Edits to a minibinder for a Vibrio DUF1284 protein

The target is the DUF1284 domain-containing protein from Vibrio sp. SS-MA-C1-2.

Target sequence: MIKLRPHHLLCCLTFSGKGYTQAFIDNYYQIIGRLKKQEKVKIVASPDDICSPVCQDKSHHCFESRITARDQAVLEDFERYTDLHLKVDSIIEPNLLFNDEIQKFFKQDLIRTGCIDCQWKDLCDLEAENNFSSAVLNRKEV

Starting binder sequence: GPSHSYNFSGQAAERFERMLRRAAKVNPEGAEEMRRAYDRAKRNGASDDEAFEEAIEIKFMYFPR

Modelled complex:
Amino acid sequence: MIKLRPHHLLCCLTFSGKGYTQAFIDNYYQIIGRLKKQEKVKIVASPDDICSPVCQDKSHHCFESRITARDQAVLEDFERYTDLHLKVDSIIEPNLLFNDEIQKFFKQDLIRTGCIDCQWKDLCDLEAENNFSSAVLNRKEV
Amino acid sequence: GPSHSYNFSGQAAERFERMLRRAAKVNPEGAEEMRRAYDRAKRNGASDDEAFEEAIEIKFMYFPR
């Protein structure tokens, strides 16, 4: 079972294979591969399976209050625009989180309240405007 | 390596300025490096699109995701 914090539901849609460290990148590719194989997702607070190689230290930004608020904003947006009723400890199939309808909501800024103050927003905007064409979730495996 | 370039729709310079403002709130020194990379690329004949992509590579070096 893959543990994802709420705002990583959005980040998974736009992950293009780039990141701060190779360990982060390698782990992210493995998680995306498991999502593509339809391994179930558990919604967690923090830390999650994407952060685990870099969240060994409590001072890492994944424990900051602004990141927790971002997670809450994602859950509220999903409640507003979907019938998923996501909360911490929810277990859900990846195809209900990562599909054309969710990508459409992303492009329309309906589920992006948590992105407003994200330092990566401009890259995520470009991914969505390019129809997620460089996102690892959408790539043919090589 | 990446097999595609973003379509900036002629807005790469404006998008760079927004990205730089967001980056400066988190790491002003990293934002300076992004600016230097963008400007250096432009001086060397790169398009706005190419200069933006150079700045992205710097952003990944200085900012955790």

All structures and outcomes here are computed, not measured, with each effect judged by comparing predicted interfaces.

Variant 1. In the starting binder, which serves as the working design, V26 lies in helix 1 and rests against target Q119. What does V26R do?

Prediction: The edit is expected to hurt and is dropped. The arginine still touches target Q119 and hydrogen-bonds to the D117 backbone, but it also lies against target R66. Repulsion between the positive charges may outweigh the added bond.

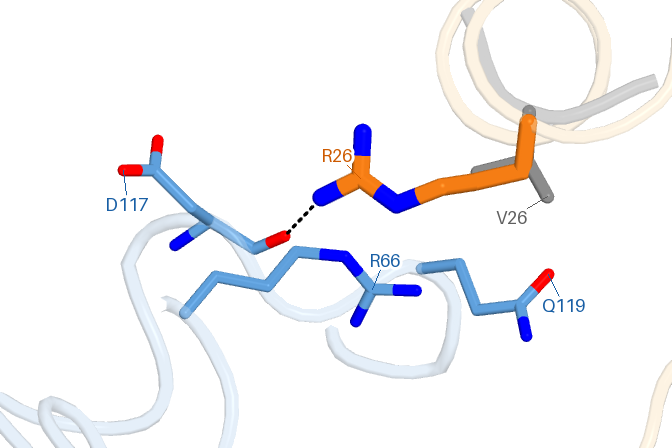
V26R near target R66, D117 and Q119, with the old side chain gray, the new one orange and target residues blue. In every panel, a dashed line is a polar contact in that particular model; the text follows the consensus of the predictions, so the two can differ.

Variant 2. Binder R22, in helix 1, forms a salt bridge with target D122, hydrogen-bonds to the I116 backbone and lies against the like-charged K121. How does R22E fare?

Prediction: Reversing the charge is predicted to be deleterious, so R22 stays. No reliable bound arrangement emerges. Glutamate might suit target K121, but it would probably repel D122, and its side chain cannot donate the hydrogen bond to I116.

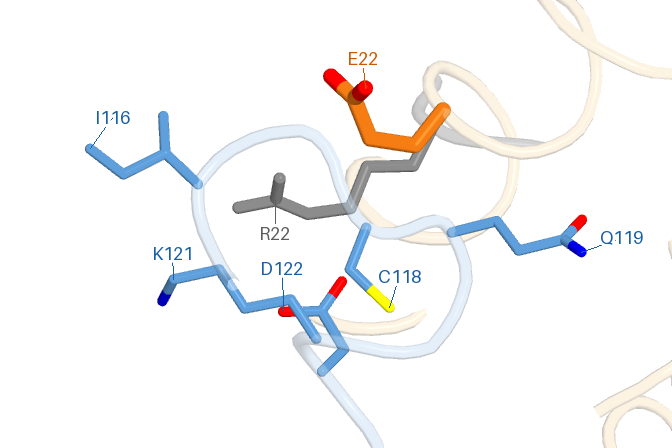
R22E with target I116, K121 and D122.

Variant 3. In helix 3, binder I56 makes a nonpolar contact with target L123. What follows from I56Y?

Prediction: Tyrosine is expected to hurt, and I56 is retained. The binder can no longer be placed with confidence, so its new contacts are unknown. A long ring with a polar tip may fit poorly where the compact isoleucine sits.

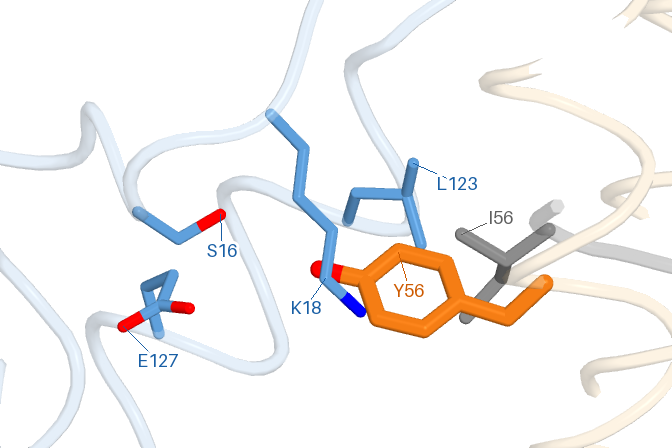
I56Y with target S16, K18, L123 and E127.

Variant 4. H4, in the binder's N-terminal loop, touches target S134 and hydrogen-bonds to it. What is the effect of H4V?

Prediction: The edit is predicted to be neutral and is not adopted. Valine loses the hydrogen bond and only grazes target K18 and S134, while binder Y6 gains contact with target L123. Either the histidine's bond contributes little or the new contact offsets its loss.

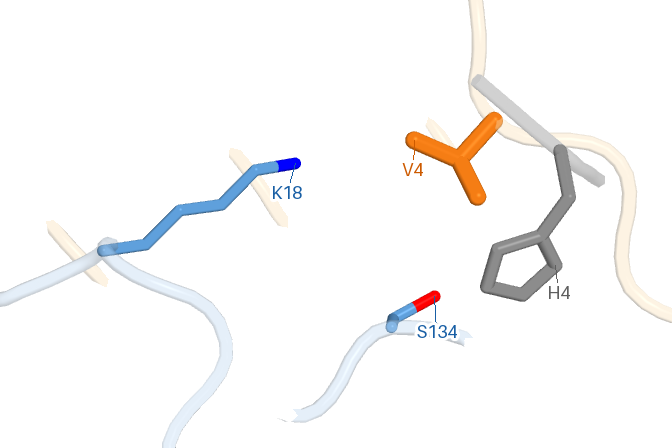
H4V near target K18 and S134, with the old binder overlaid on the new pose.

Variant 5. The binder's C-terminal residue, R65, lies against target F24 and W120. How does R65Q compare?

Prediction: Glutamine is predicted to be beneficial, and R65Q enters the working design. It keeps both aromatic neighbors, adds contact with target G19 and hydrogen-bonds to the backbone of target K18 and Y20. Nearby, binder K59 gains a hydrogen bond to target Q119, while binder P64 loses its backbone bond to target W120. The shorter, neutral amide, which can both donate and accept hydrogen bonds, seems well matched to this target loop.

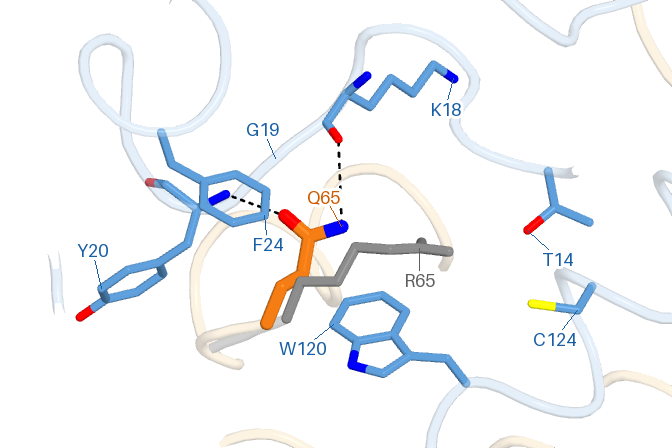
R65Q with target K18, G19, Y20, F24 and W120.

Variant 6. In the C-terminal loop of the working design, P64 sits against target Y20. What happens with P64F?

Prediction: This edit is expected to hurt, so proline remains. Phenylalanine still meets target Y20, and its backbone hydrogen-bonds to target Q119 and W120, so the contacts do not explain the result. Proline's rigidity may help hold the tail in shape.

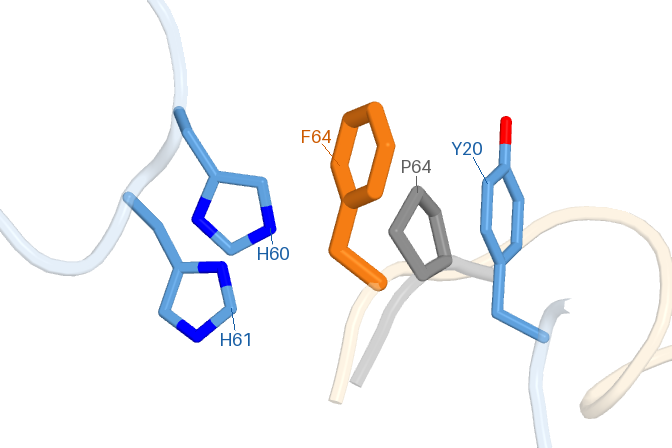
P64F with target Y20, H60 and H61.

Variant 7. Binder F63, in the same loop, leans on target Q119 and W120. What does F63L do?

Prediction: Leucine is predicted to be strongly deleterious and is discarded. It touches target W120 but no longer Q119. The hydrogen bonds from binder K59 to target Q119 and from binder Q65 to the target Y20 backbone also disappear. The broad ring probably braces this whole end of the binder in a way that leucine cannot.

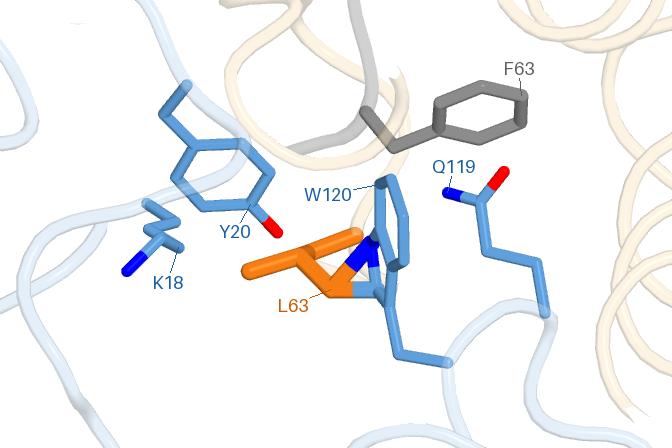
F63L near target Y20, Q119 and W120, with the old binder overlaid on the new pose.

Variant 8. Binder F60, in helix 3, nestles among target K18, G19, W120 and L123. How does F60Y fare?

Prediction: Little change is expected, and the working design keeps F60. Tyrosine meets the same target residues, which suggests that the ring does the work and the hydroxyl is merely tolerated.

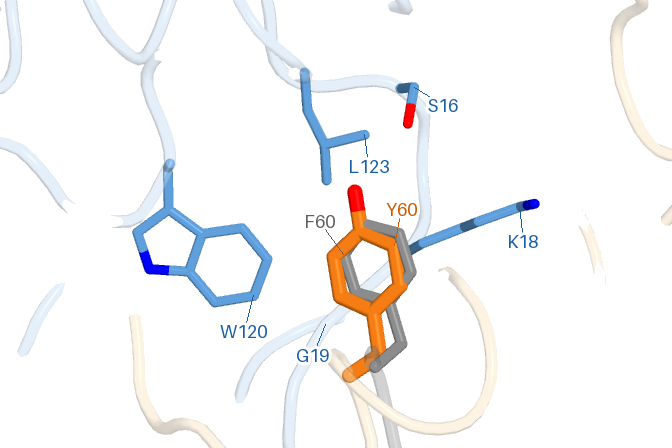
F60Y with target K18, G19, W120 and L123.

Variant 9. F60Q replaces that same binder ring, beside target K18, G19, W120 and L123, with an amide. What is the result?

Prediction: The edit is expected to hurt badly and is set aside. The modelled binder has no dependable position on the target. A flexible, polar side chain is probably a poor partner for the nonpolar surfaces of target W120 and L123.

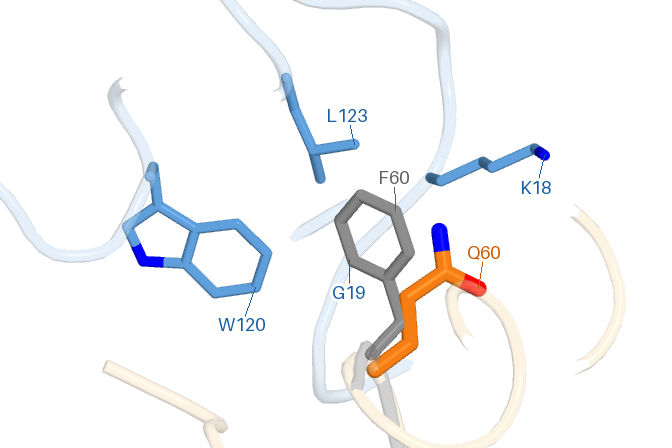
F60Q near target K18, G19, W120 and L123, with the variant overlaid on the earlier design's pose.

Variant 10. Binder K59, in helix 3, hydrogen-bonds to target Q119 and lies along W120. What follows from K59L?

Prediction: A deleterious effect is predicted, and the edit is not kept. Leucine touches target Q119 and W120, but its side chain cannot hydrogen-bond. Elsewhere, binder Y6 trades target E127 for L123, binder N7 loses its backbone bond to target N130, and binder R22 gains contact with target C118. Leucine may add too little packing to repay the lost polar contact.

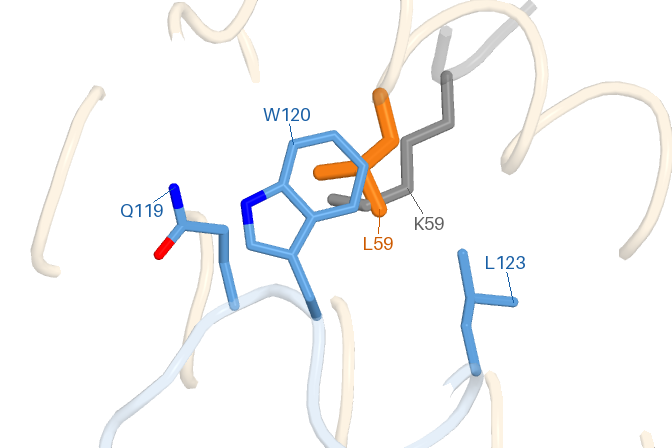
K59L with target Q119, W120 and L123.

Variant 11. Binder N27, in the loop after helix 1, makes no lasting contact with the target. What does N27R do?

Prediction: It is predicted to be neutral, leaving the working design unchanged. Arginine finds no steady partner either, which probably explains why the added charge matters so little.

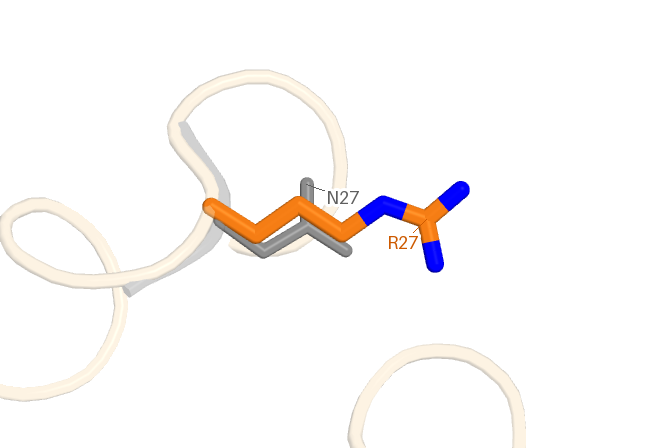
N27R, with no target residue near enough to draw.

Variant 12. Binder F60 contacts target K18, G19, W120 and L123 from helix 3. How does F60V compare?

Prediction: Valine is expected to hurt, so F60 stays. It keeps target K18, G19 and W120 but loses L123. Binder I56 picks up target K18, and binder K59 loses its hydrogen bond to target Q119. Taken with tyrosine and glutamine, this suggests that the site needs the reach of a ring as well as a nonpolar surface.

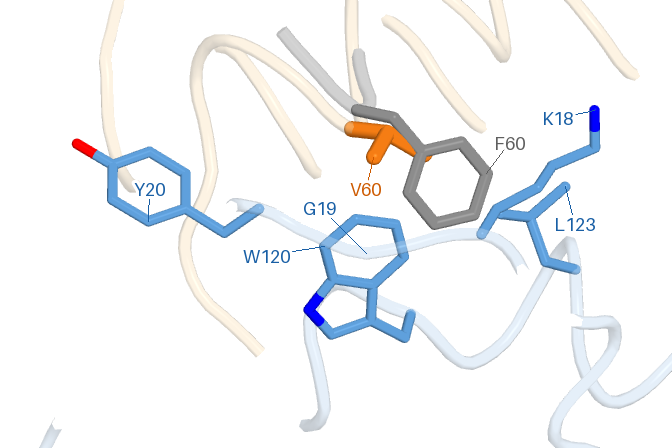
F60V with target K18, G19, W120 and L123.

Variant 13. Binder K59 rests on target W120 and hydrogen-bonds to Q119. What happens with K59V?

Prediction: The edit is predicted to be strongly deleterious and is dropped. The computed complex is too uncertain to show new contacts. Valine is shorter than leucine and less favorable in a helix, so it may both fall short of the target and unsettle helix 3.

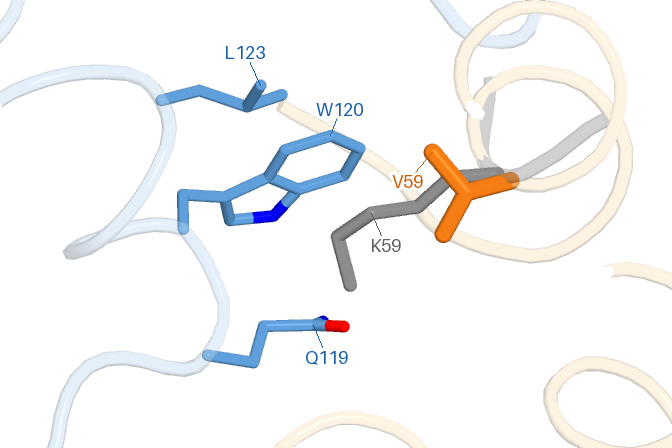
K59V near target Q119, W120 and L123, with the variant overlaid on the earlier design's pose.

Variant 14. S5, in the binder's N-terminal loop, has no consistent partner on the target. What is the effect of S5N?

Prediction: Asparagine is expected to make no real difference and is not carried forward. It only brushes target N130, probably too lightly to matter.

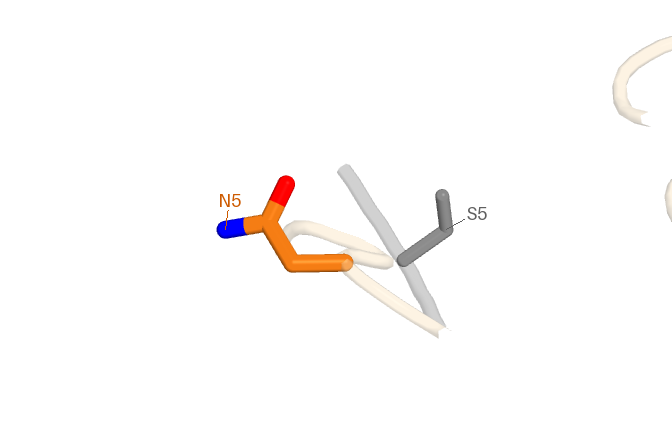
S5N, with no target residue near enough to draw.

Variant 15. Binder R22 pairs with target D122, hydrogen-bonds to the I116 backbone and touches K121. How does R22N fare?

Prediction: This edit is predicted to be deleterious, and arginine is retained. Asparagine scarcely reaches target D122, and binder K59 loses its hydrogen bond to target Q119. Since both a neutral and an acidic replacement fare worse, arginine's length and positive charge are likely worth the nearness of target K121.

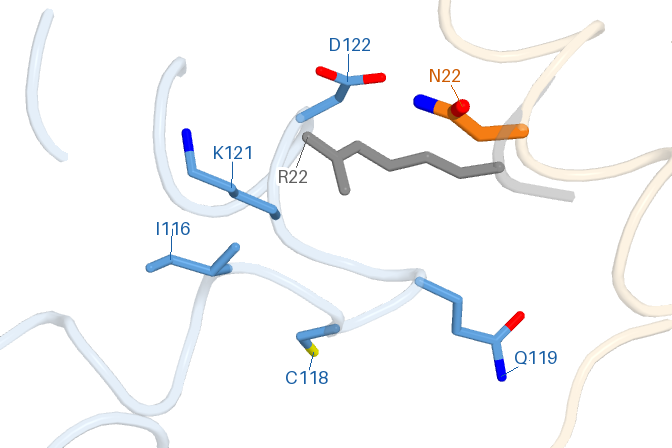
R22N with target I116, K121 and D122.

Variant 16. Binder K59 offers a hydrogen bond to target Q119 and a contact with W120. What does K59F do?

Prediction: Phenylalanine is expected to help greatly, and K59F joins the working design. The ring gives up the hydrogen bond but spans target Q119, W120 and L123. Binder R15 gains a salt bridge to target D122, binder R22 touches target D117, and binder Y6 meets target L123. The contacts from binder Y6 to target E127 and binder N7 to target N130 are lost, as with K59L, so those losses cannot explain the opposite outcomes. The likely difference is that the ring covers the nonpolar patch out to target L123, which neither lysine nor leucine reaches.

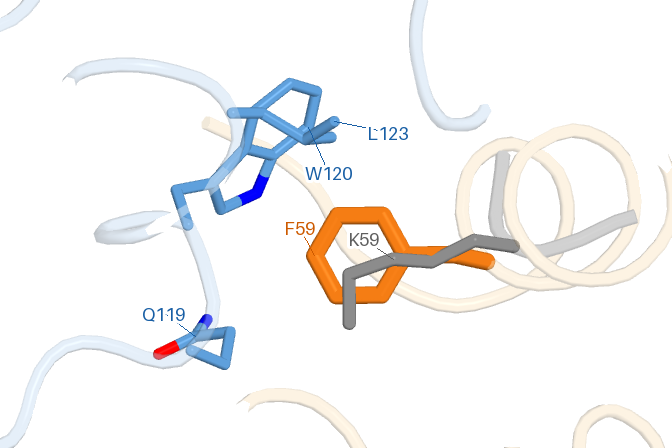
K59F with target Q119, W120 and L123.

The best design overall is K59F+R65Q, which is predicted to be far better than the start and has a confidently modelled interface.

Final binder sequence: GPSHSYNFSGQAAERFERMLRRAAKVNPEGAEEMRRAYDRAKRNGASDDEAFEEAIEIFFMYFPQ

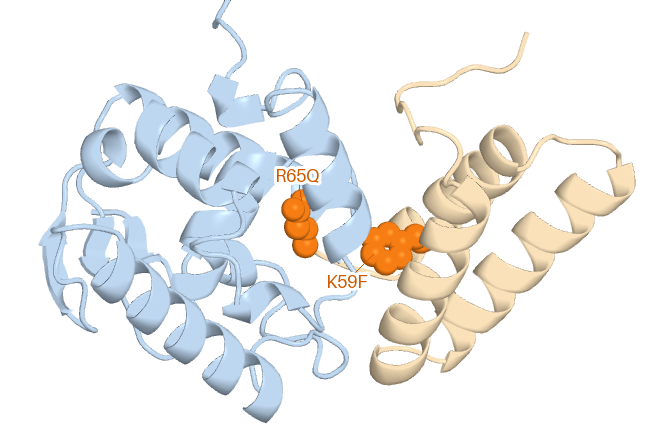
The whole final complex, with the target pale blue, the binder pale orange and the side chains from K59F+R65Q as orange spheres.

The predictions favor a binder that gathers aromatic rings around target Q119, W120 and L123: phenylalanine at binder positions 59 and 63, and phenylalanine or tyrosine at 60. Beside this cluster they favor isoleucine at 56, proline at 64 and glutamine at 65. In the final model that glutamine hydrogen-bonds to target T14, so its exact partners are less certain than its polar role. On helix 1 they favor a long, positive side chain at 22, where arginine joins binder R15 and R18 in salt bridges to target D122.

The predictions argue against smaller aliphatic residues at binder positions 59, 60 and 63, glutamine at 60, bulky rings at 56 and 64, an acidic or short side chain at 22, and arginine at 26 beside target R66. The edits tried at binder loop positions 4, 5 and 27 are expected to matter little.